# Side-chain swaps in a minibinder against a Pseudonocardia PASTA domain protein

The target is a PASTA domain-containing protein from an unclassified Pseudonocardia, and the sequence used may be one domain of it.

Target sequence: MAEPTPIAAAPVATSWTMPNLVGTGLQDAQDAIQTLTSYGIAITKSHDATGAGRRQILDRDWKVCDQNVSPGATITSGTLIDFGAAKLSESC

Starting minibinder, 80 residues: QSLEEALAEFMNVFQQNLRHAARTNPKMARVLRAIKYMSEEETLSLIMRNVREFARAFTPRLRRIFLSYYRAYMRALRRQ

In silico complex, binder last:
């Protein structure tokens, strides 16, 4: 009978792997980063992906079209995360 | 920083901080539910009337962030 390999205790995380949040609601994307990092990244930023310069006042009204940090990249508490967003009814 | 940009950043920080506070604070959880049905203007008015109460509800780190963005918004407002 094979004995399981012991798993070393993990240190408290100070870096994380950027998820793919394209296509999710902006509110859900911001929440996902905070949850992933246990608020190590306390806030994220956004901009109008269409180039029209509109501001995302209520994040529930917007969806993520792009992210400045590629999925799979390492992020830390100092990483600026900025989502390109469009209104829920718009195409990216 | 433009007024529209400062407003948006302040509103975004508030919403992210409120969701954190709502995890453990029933009063903040009620606020979070209530703002789902409020306009941008109504939400901003609520925040501005209650800045001290919200600041007190946030952890020290999130409070500093919130107040930093509040002050930036106030500076932009005064330039109008």
């Amino acid at each position: 009978m094979a004995e399981p390999t012991p798993i070393a205790a993990a240190p408290v995380a100070t870096s994380w792997t950027m998820p793919n949040l394209v296509g999710t609601g902006l509110q859900d994307a911001q929440d996902a980063i905070q949850t992933l990092t246990s608020y190590g990244i306390a806030i994220t930023k956004s901009h109008d992906a269409t180039g029209a310069g509109r501001r995302q006042i209520l994040d529930r009204d917007w969806k993520v079209c792009d992210q400045n940090v590629s999925p799979g990249a390492t992020i830390t508490s100092g990483t600026l995360i900025d989502f390109g967003a469009a209104k829920l009814s718009e195409s990216c | 920083q433009s007024l529209e940009e400062a407003l948006a950043e302040f509103m975004n920080v508030f919403q992210q901080n409120l969701r954190h506070a709502a995890r453990t604070n029933p009063k903040m959880a009620r606020v979070l539910r209530a703002i789902k049905y409020m306009s941008e203007e109504e939400t901003l008015s609520l925040i501005m009337r209650n800045v001290r109460e919200f600041a007190r509800a946030f952890t020290p780190r999130l409070r500093r962030i919130f107040l930093s963005y509040y002050r930036a918004y106030m500076r932009a407002l005064r330039r109008q």

The site on the target comprises a helical face bearing Q27, Q30, D31 and Q34, a mostly loop segment from Y39 to K45, and a loop from R55 to L58 that leads into helical D59, R60 and D61. All structures and binding outcomes here are computed predictions, and none is measured experimentally. Each candidate derives from the best design so far, called the parent.

## E5->D

Placed in the starting design, E5->D appears highly favorable to predicted binding. In binder helix 1, E5 lies against target R55 and forms a salt bridge with it. The shorter D5 keeps the bridge without the packing, and binder L7 loses contact with target I57. These contacts do not explain the gain. The swap is carried forward.

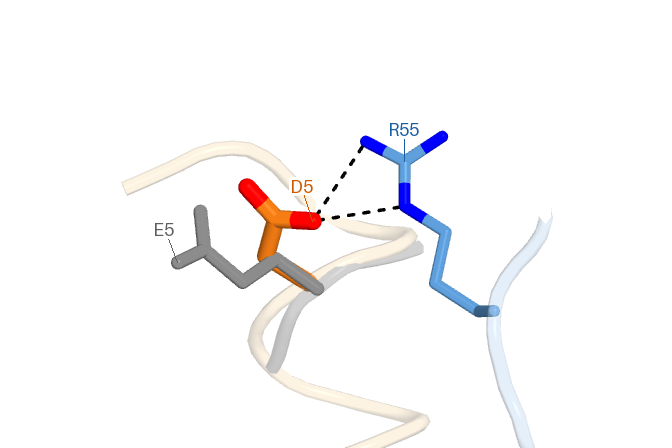
E5->D beside target R55, with the old side chain in gray, the new in orange and the target in blue. These views use one predicted model apiece and draw its polar contacts as dashes; the text follows the consensus of the predictions, so the two can differ.

## D5->L and R19->Q

Incorporating D5->L and R19->Q is predicted to reduce affinity sharply. In the parent, D5 pairs with target R55, and R19, also in helix 1, pairs with target D31 and D59. The candidate cannot be placed reliably on the target. Removing both charges is a plausible cause, but neither swap is isolated.

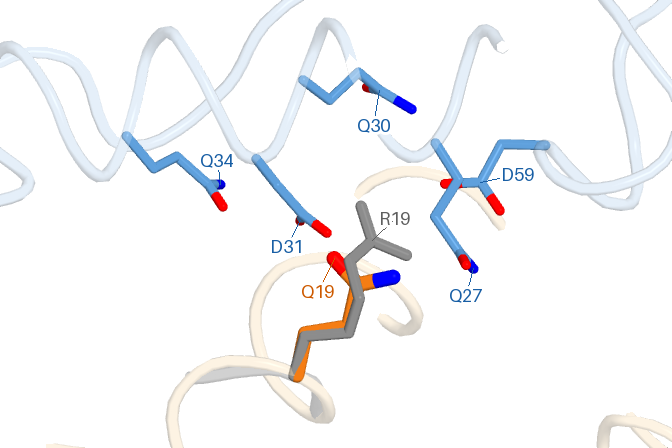
R19->Q overlaid on the parent's pose, with target Q27, Q30, D31, Q34 and D59.

## D5->S and R23->K

With D5->S and R23->K in place, the binder is predicted to underperform the parent. Serine reduces the salt bridge with target R55 to a marginal contact. Farther along helix 1, R23 grazes target Y39, and K23 grazes both T35 and Y39. The lost charge pair may be responsible, although the lysine could contribute.

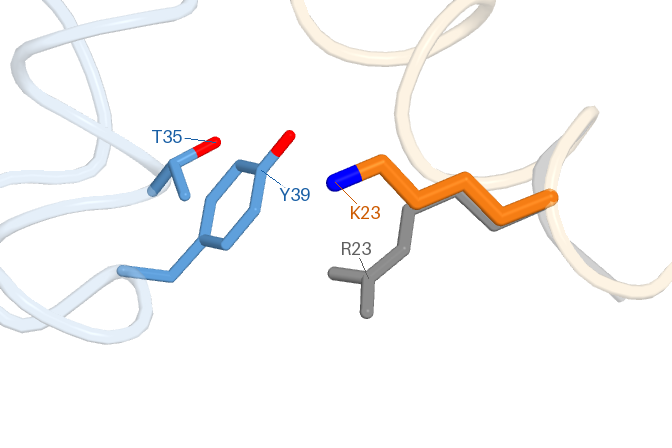
R23->K with target T35 and Y39.

## Y73->F

The Y73->F candidate shows a large loss in computed affinity. Neither ring makes a consistent target contact from this position in binder helix 4, though binder E4 stops packing against target R55. The hydroxyl may support the binder's own structure, but the contacts offer no direct explanation.

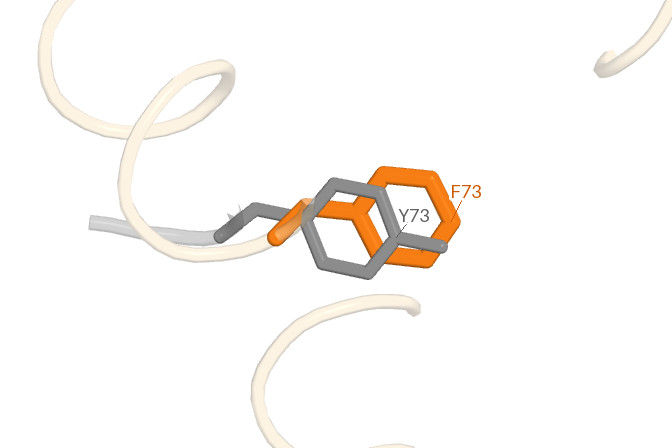
Y73->F, with no target residue close enough to draw.

## Y69->K

In this binder, Y69->K greatly reduces predicted binding. Y69, in helix 4, hydrogen bonds to target K45, whereas K69 finds no steady partner. Binder L7 regains contact with target I57. The loss may reflect the missing bond and a positive charge introduced near the target's lysine.

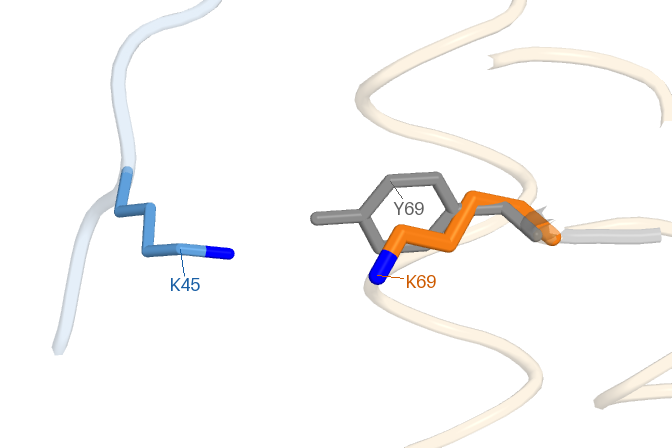
Y69->K with target K45.

## K36->M and Y69->K

The computed verdict on K36->M with Y69->K is strongly destabilizing for binding. Position 36, in binder helix 2, only brushes target R60 with either side chain, and the bond from Y69 to target K45 is again lost. Y69->K is costly alone, and methionine evidently does not rescue it.

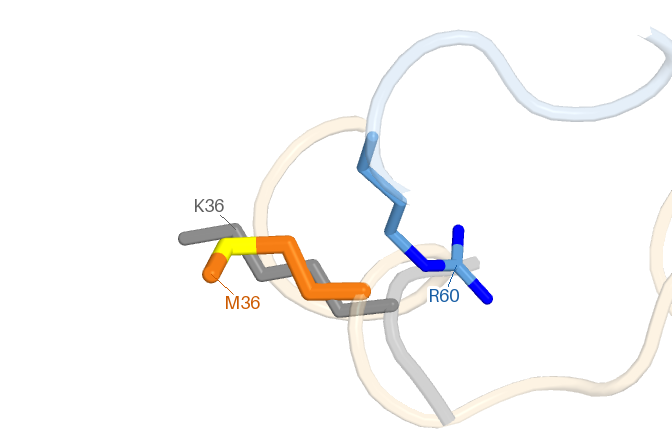
K36->M with target R60.

## L62->G

Introducing L62->G into the parent appears very unfavorable to modelled binding. In binder helix 4, a faint contact with target A42 gives way to one with Y39. Binder N17 and T59 gain contacts with target Y39, binder Q16 now bonds to target Q34 through backbone, and binder E4 no longer packs against target R55. Glycine may loosen the helix and so shift the interface.

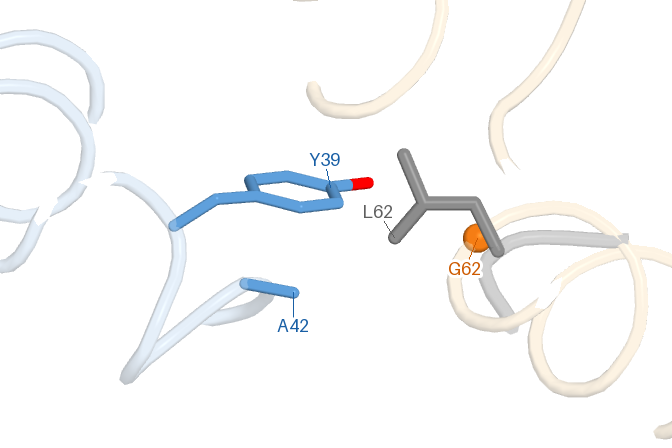
L62->G with target Y39 and A42.

## A8->L

Incorporating A8->L is expected to lower affinity substantially. A8, in binder helix 1, sits against target R55, while leucine reaches Q56 and I57 instead. Binder L7, K36 and L62 gain contacts, but Q16 loses its hold on target I43 and T44, and binder R61 loses its bond to target G40. The added bulk probably displaces the helix at the expense of these interactions.

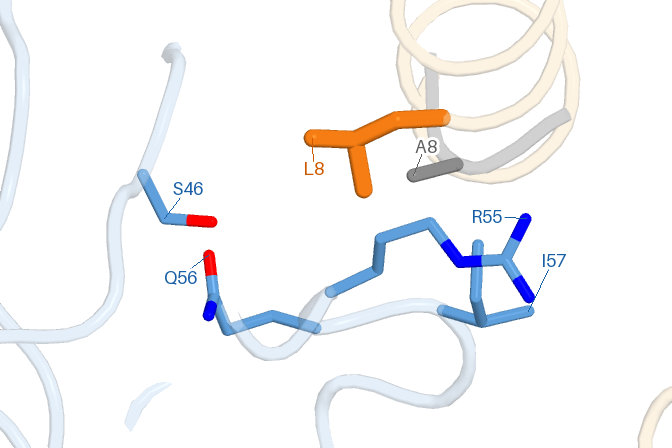
A8->L with target S46, R55, Q56 and I57.

## E4->D

With E4->D in place, predicted binding falls far below the parent's. E4, in binder helix 1, rests against target R55, which D4 scarcely reaches. Charge is unchanged, so length is the likely issue. The same shortening thus has opposite effects at positions 4 and 5.

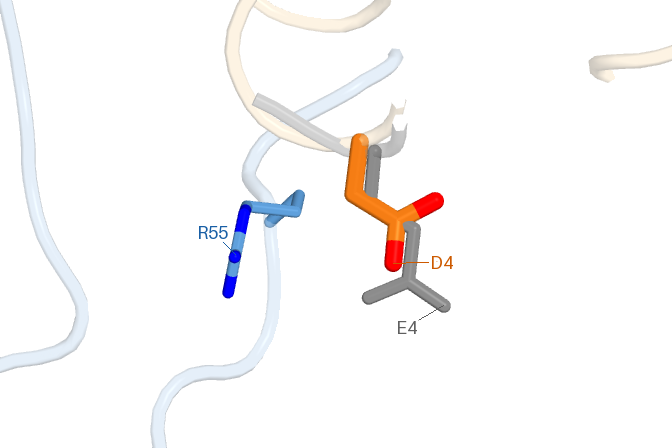
E4->D with target R55.

## R61->L

Assessed against the target, R61->L gives a large loss in predicted affinity. From binder helix 4, R61 hydrogen bonds to the backbone of target Y39 and G40. The leucine side chain cannot donate such bonds and only skims Y39, suggesting that this loop needs a donor.

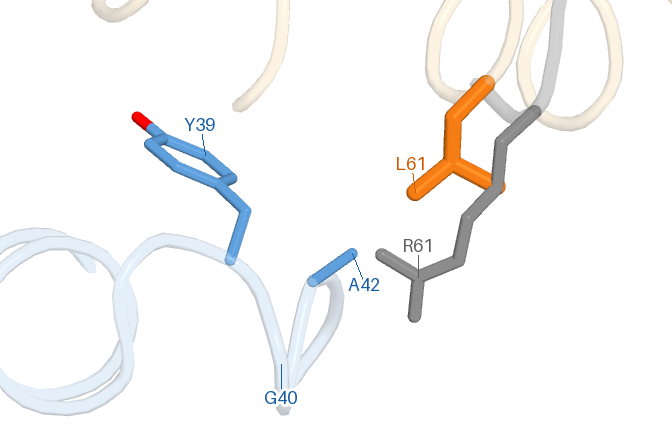
R61->L with target Y39, G40 and A42.

## Q15->F

The Q15->F swap markedly weakens modelled binding. Q15, in binder helix 1, hydrogen bonds to the backbone of target I57 and D59 and packs against L58. Phenylalanine retains only the packing, which apparently cannot make up for the amide's bonds.

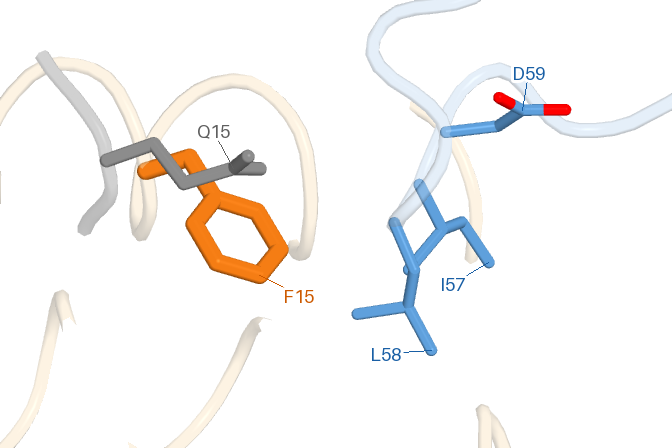
Q15->F with target I57, L58 and D59.

## R19->E and K36->R

Together, R19->E and K36->R are predicted to be strongly destabilizing for binding. In the parent, R19 lies against target Q27 and D31 and forms salt bridges with D31 and D59, while K36 hardly meets target R60. No dependable bound arrangement emerges for the candidate. Repulsion between E19 and the aspartates is a likely cause, though K36->R is not tested alone.

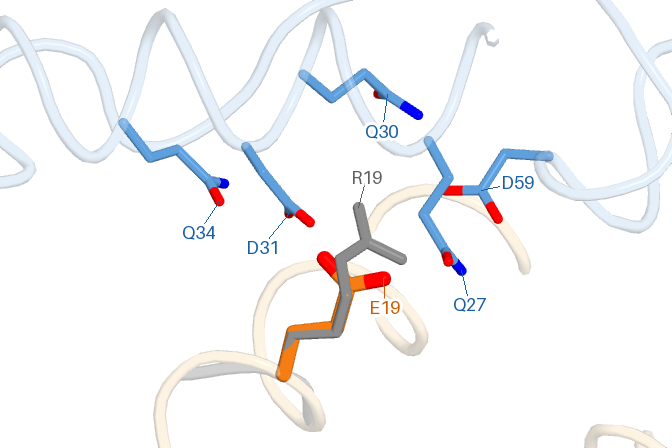
R19->E overlaid on the parent's pose, with target Q27, Q30, D31, Q34 and D59.

## R61->K

Placed in the parent, R61->K seems inconsequential for predicted binding. Lysine keeps the hydrogen bond to the backbone of target Y39 and drops the one to G40. Set beside the leucine result, this suggests that a long, positively charged donor is sufficient. The parent retains R61.

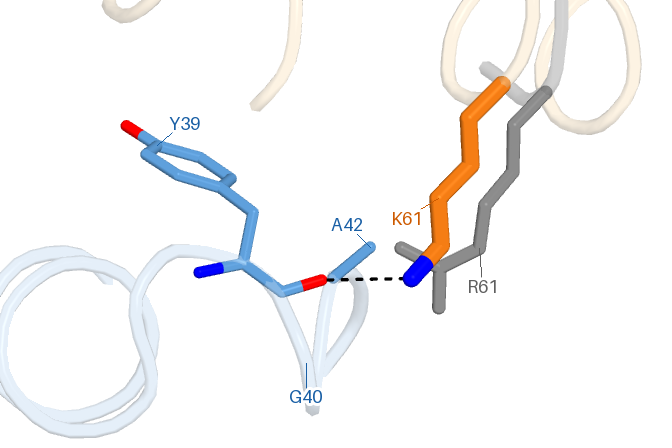
R61->K with target Y39, G40 and A42.

## E40->N

Incorporating E40->N is predicted to cut affinity severely. E40, in binder helix 3, packs against target I57 and L58, close to the like charge of target D61. Asparagine keeps the packing and removes the repulsion, so the contacts leave the loss unexplained.

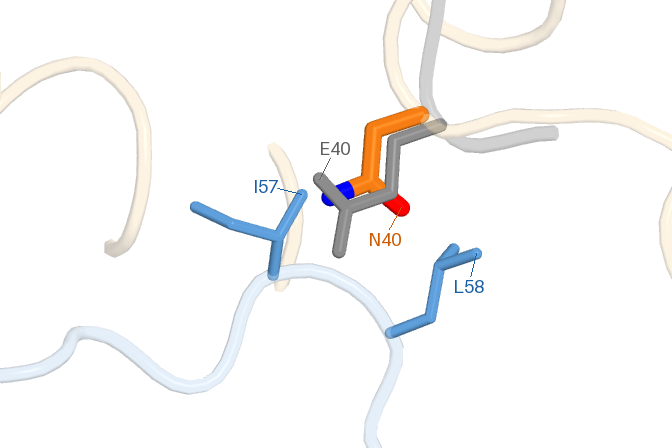
E40->N with target I57 and L58.

## E40->V

With E40->V in place, the binder roughly matches the parent in predicted binding. Valine also lies against target I57 and L58, so the negative charge appears dispensable. Valine and the methylene groups of glutamate may offer these nonpolar residues a better surface than the short, polar asparagine does. E40 stays in the parent.

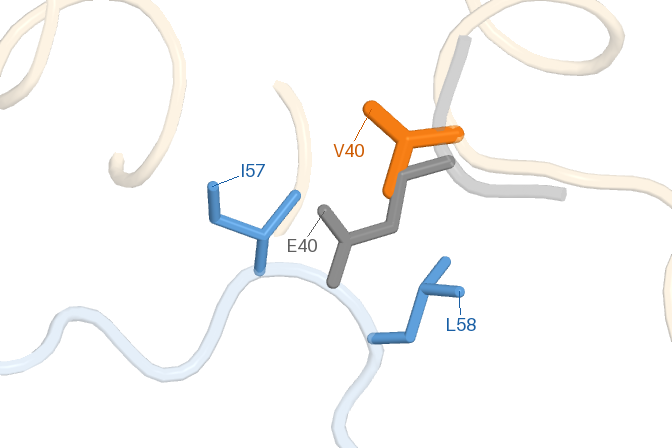
E40->V with target I57 and L58.

## Y37->R and L62->Y

The candidate with Y37->R and L62->Y shows a gain in computed affinity. Position 37, in binder helix 2, has no persistent target contact before or after. Where L62 only grazes target A42, Y62 packs against Y39 and A42 and hydrogen bonds to the A42 backbone. A ring with a hydroxyl suits a loop offering both nonpolar side chains and accessible backbone, but the effects of the two swaps cannot be separated. Both are carried forward.

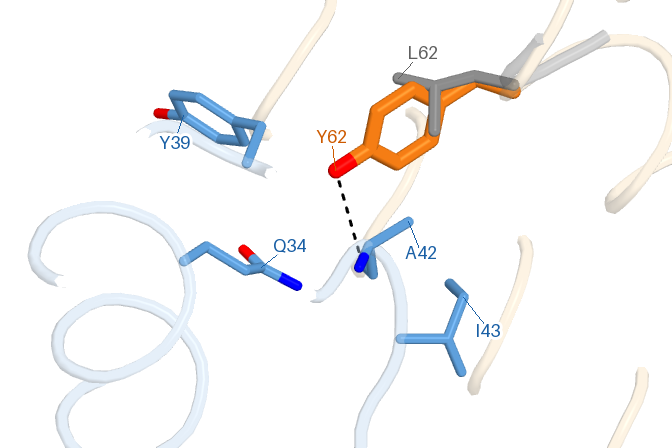
L62->Y with target Q34, Y39, A42 and I43.

## N17->A

In the new parent, N17->A boosts predicted binding. N17, in binder helix 1, lightly touches target I43, and A17 has no steady contact. Elsewhere, binder N12 gains a bond to the backbone of target T44 and binder Y62 packs against target I43, while binder R19 loses its packing against target D31 but keeps the salt bridge. The small, helix-favoring alanine may let its neighbors settle onto the target. The swap is kept.

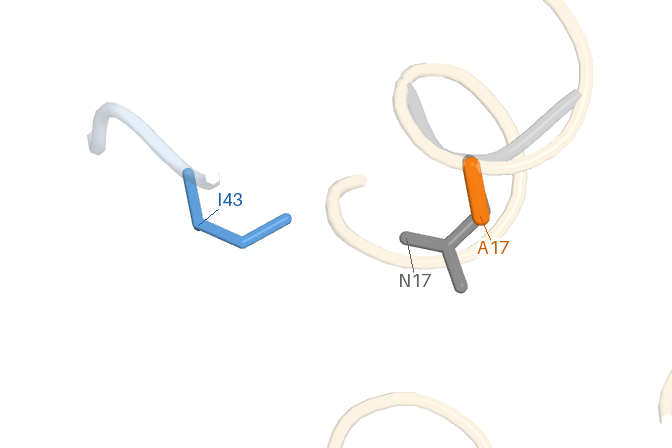
N17->A with target I43.

## The resulting design

The best design overall combines E5->D, N17->A, Y37->R and L62->Y. It is predicted to bind far better than the starting design, and its interface is modelled with confidence.

Final sequence: QSLEDALAEFMNVFQQALRHAARTNPKMARVLRAIKRMSEEETLSLIMRNVREFARAFTPRYRRIFLSYYRAYMRALRRQ

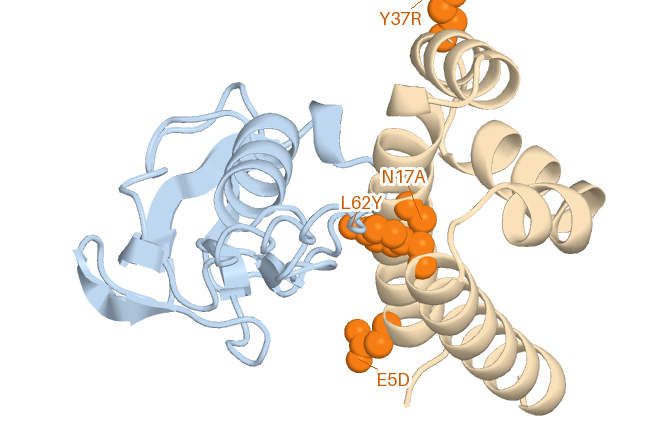
The final complex, with the target in pale blue, the binder in pale orange and side chains that differ from the start as orange spheres.

## What this target wants from a binder

The predictions favor an interface led by binder helix 1, with charges complementary to the target's. Target R55 is best met by glutamate at position 4, aspartate at 5 and a small alanine at 8, and target D31 and D59 by arginine at 19. Binder N12, Q15 and Q16 supply amides that bond to the target backbone, while M11 and V13 cover target I57 and I43. Alanine is preferred to asparagine at 17.

From binder helix 4, the target loop around Y39 favors arginine or lysine at 61 and accommodates tyrosine at 62, whose gain is seen only together with R37. At binder position 40, glutamate or valine suits target I57 and L58, and the backbone of binder I35 and M38 engages target R60.

The predictions disfavor leucine at 8, aspartate at 4, asparagine at 40, glycine at 62, and nonpolar replacements for the donors at 15 and 61. Candidates that remove the charge at 5, or remove or reverse it at 19, also fare worse, though always with a second swap present. Binder Y69 and Y73 are best retained, even though neither is among the final interface contacts.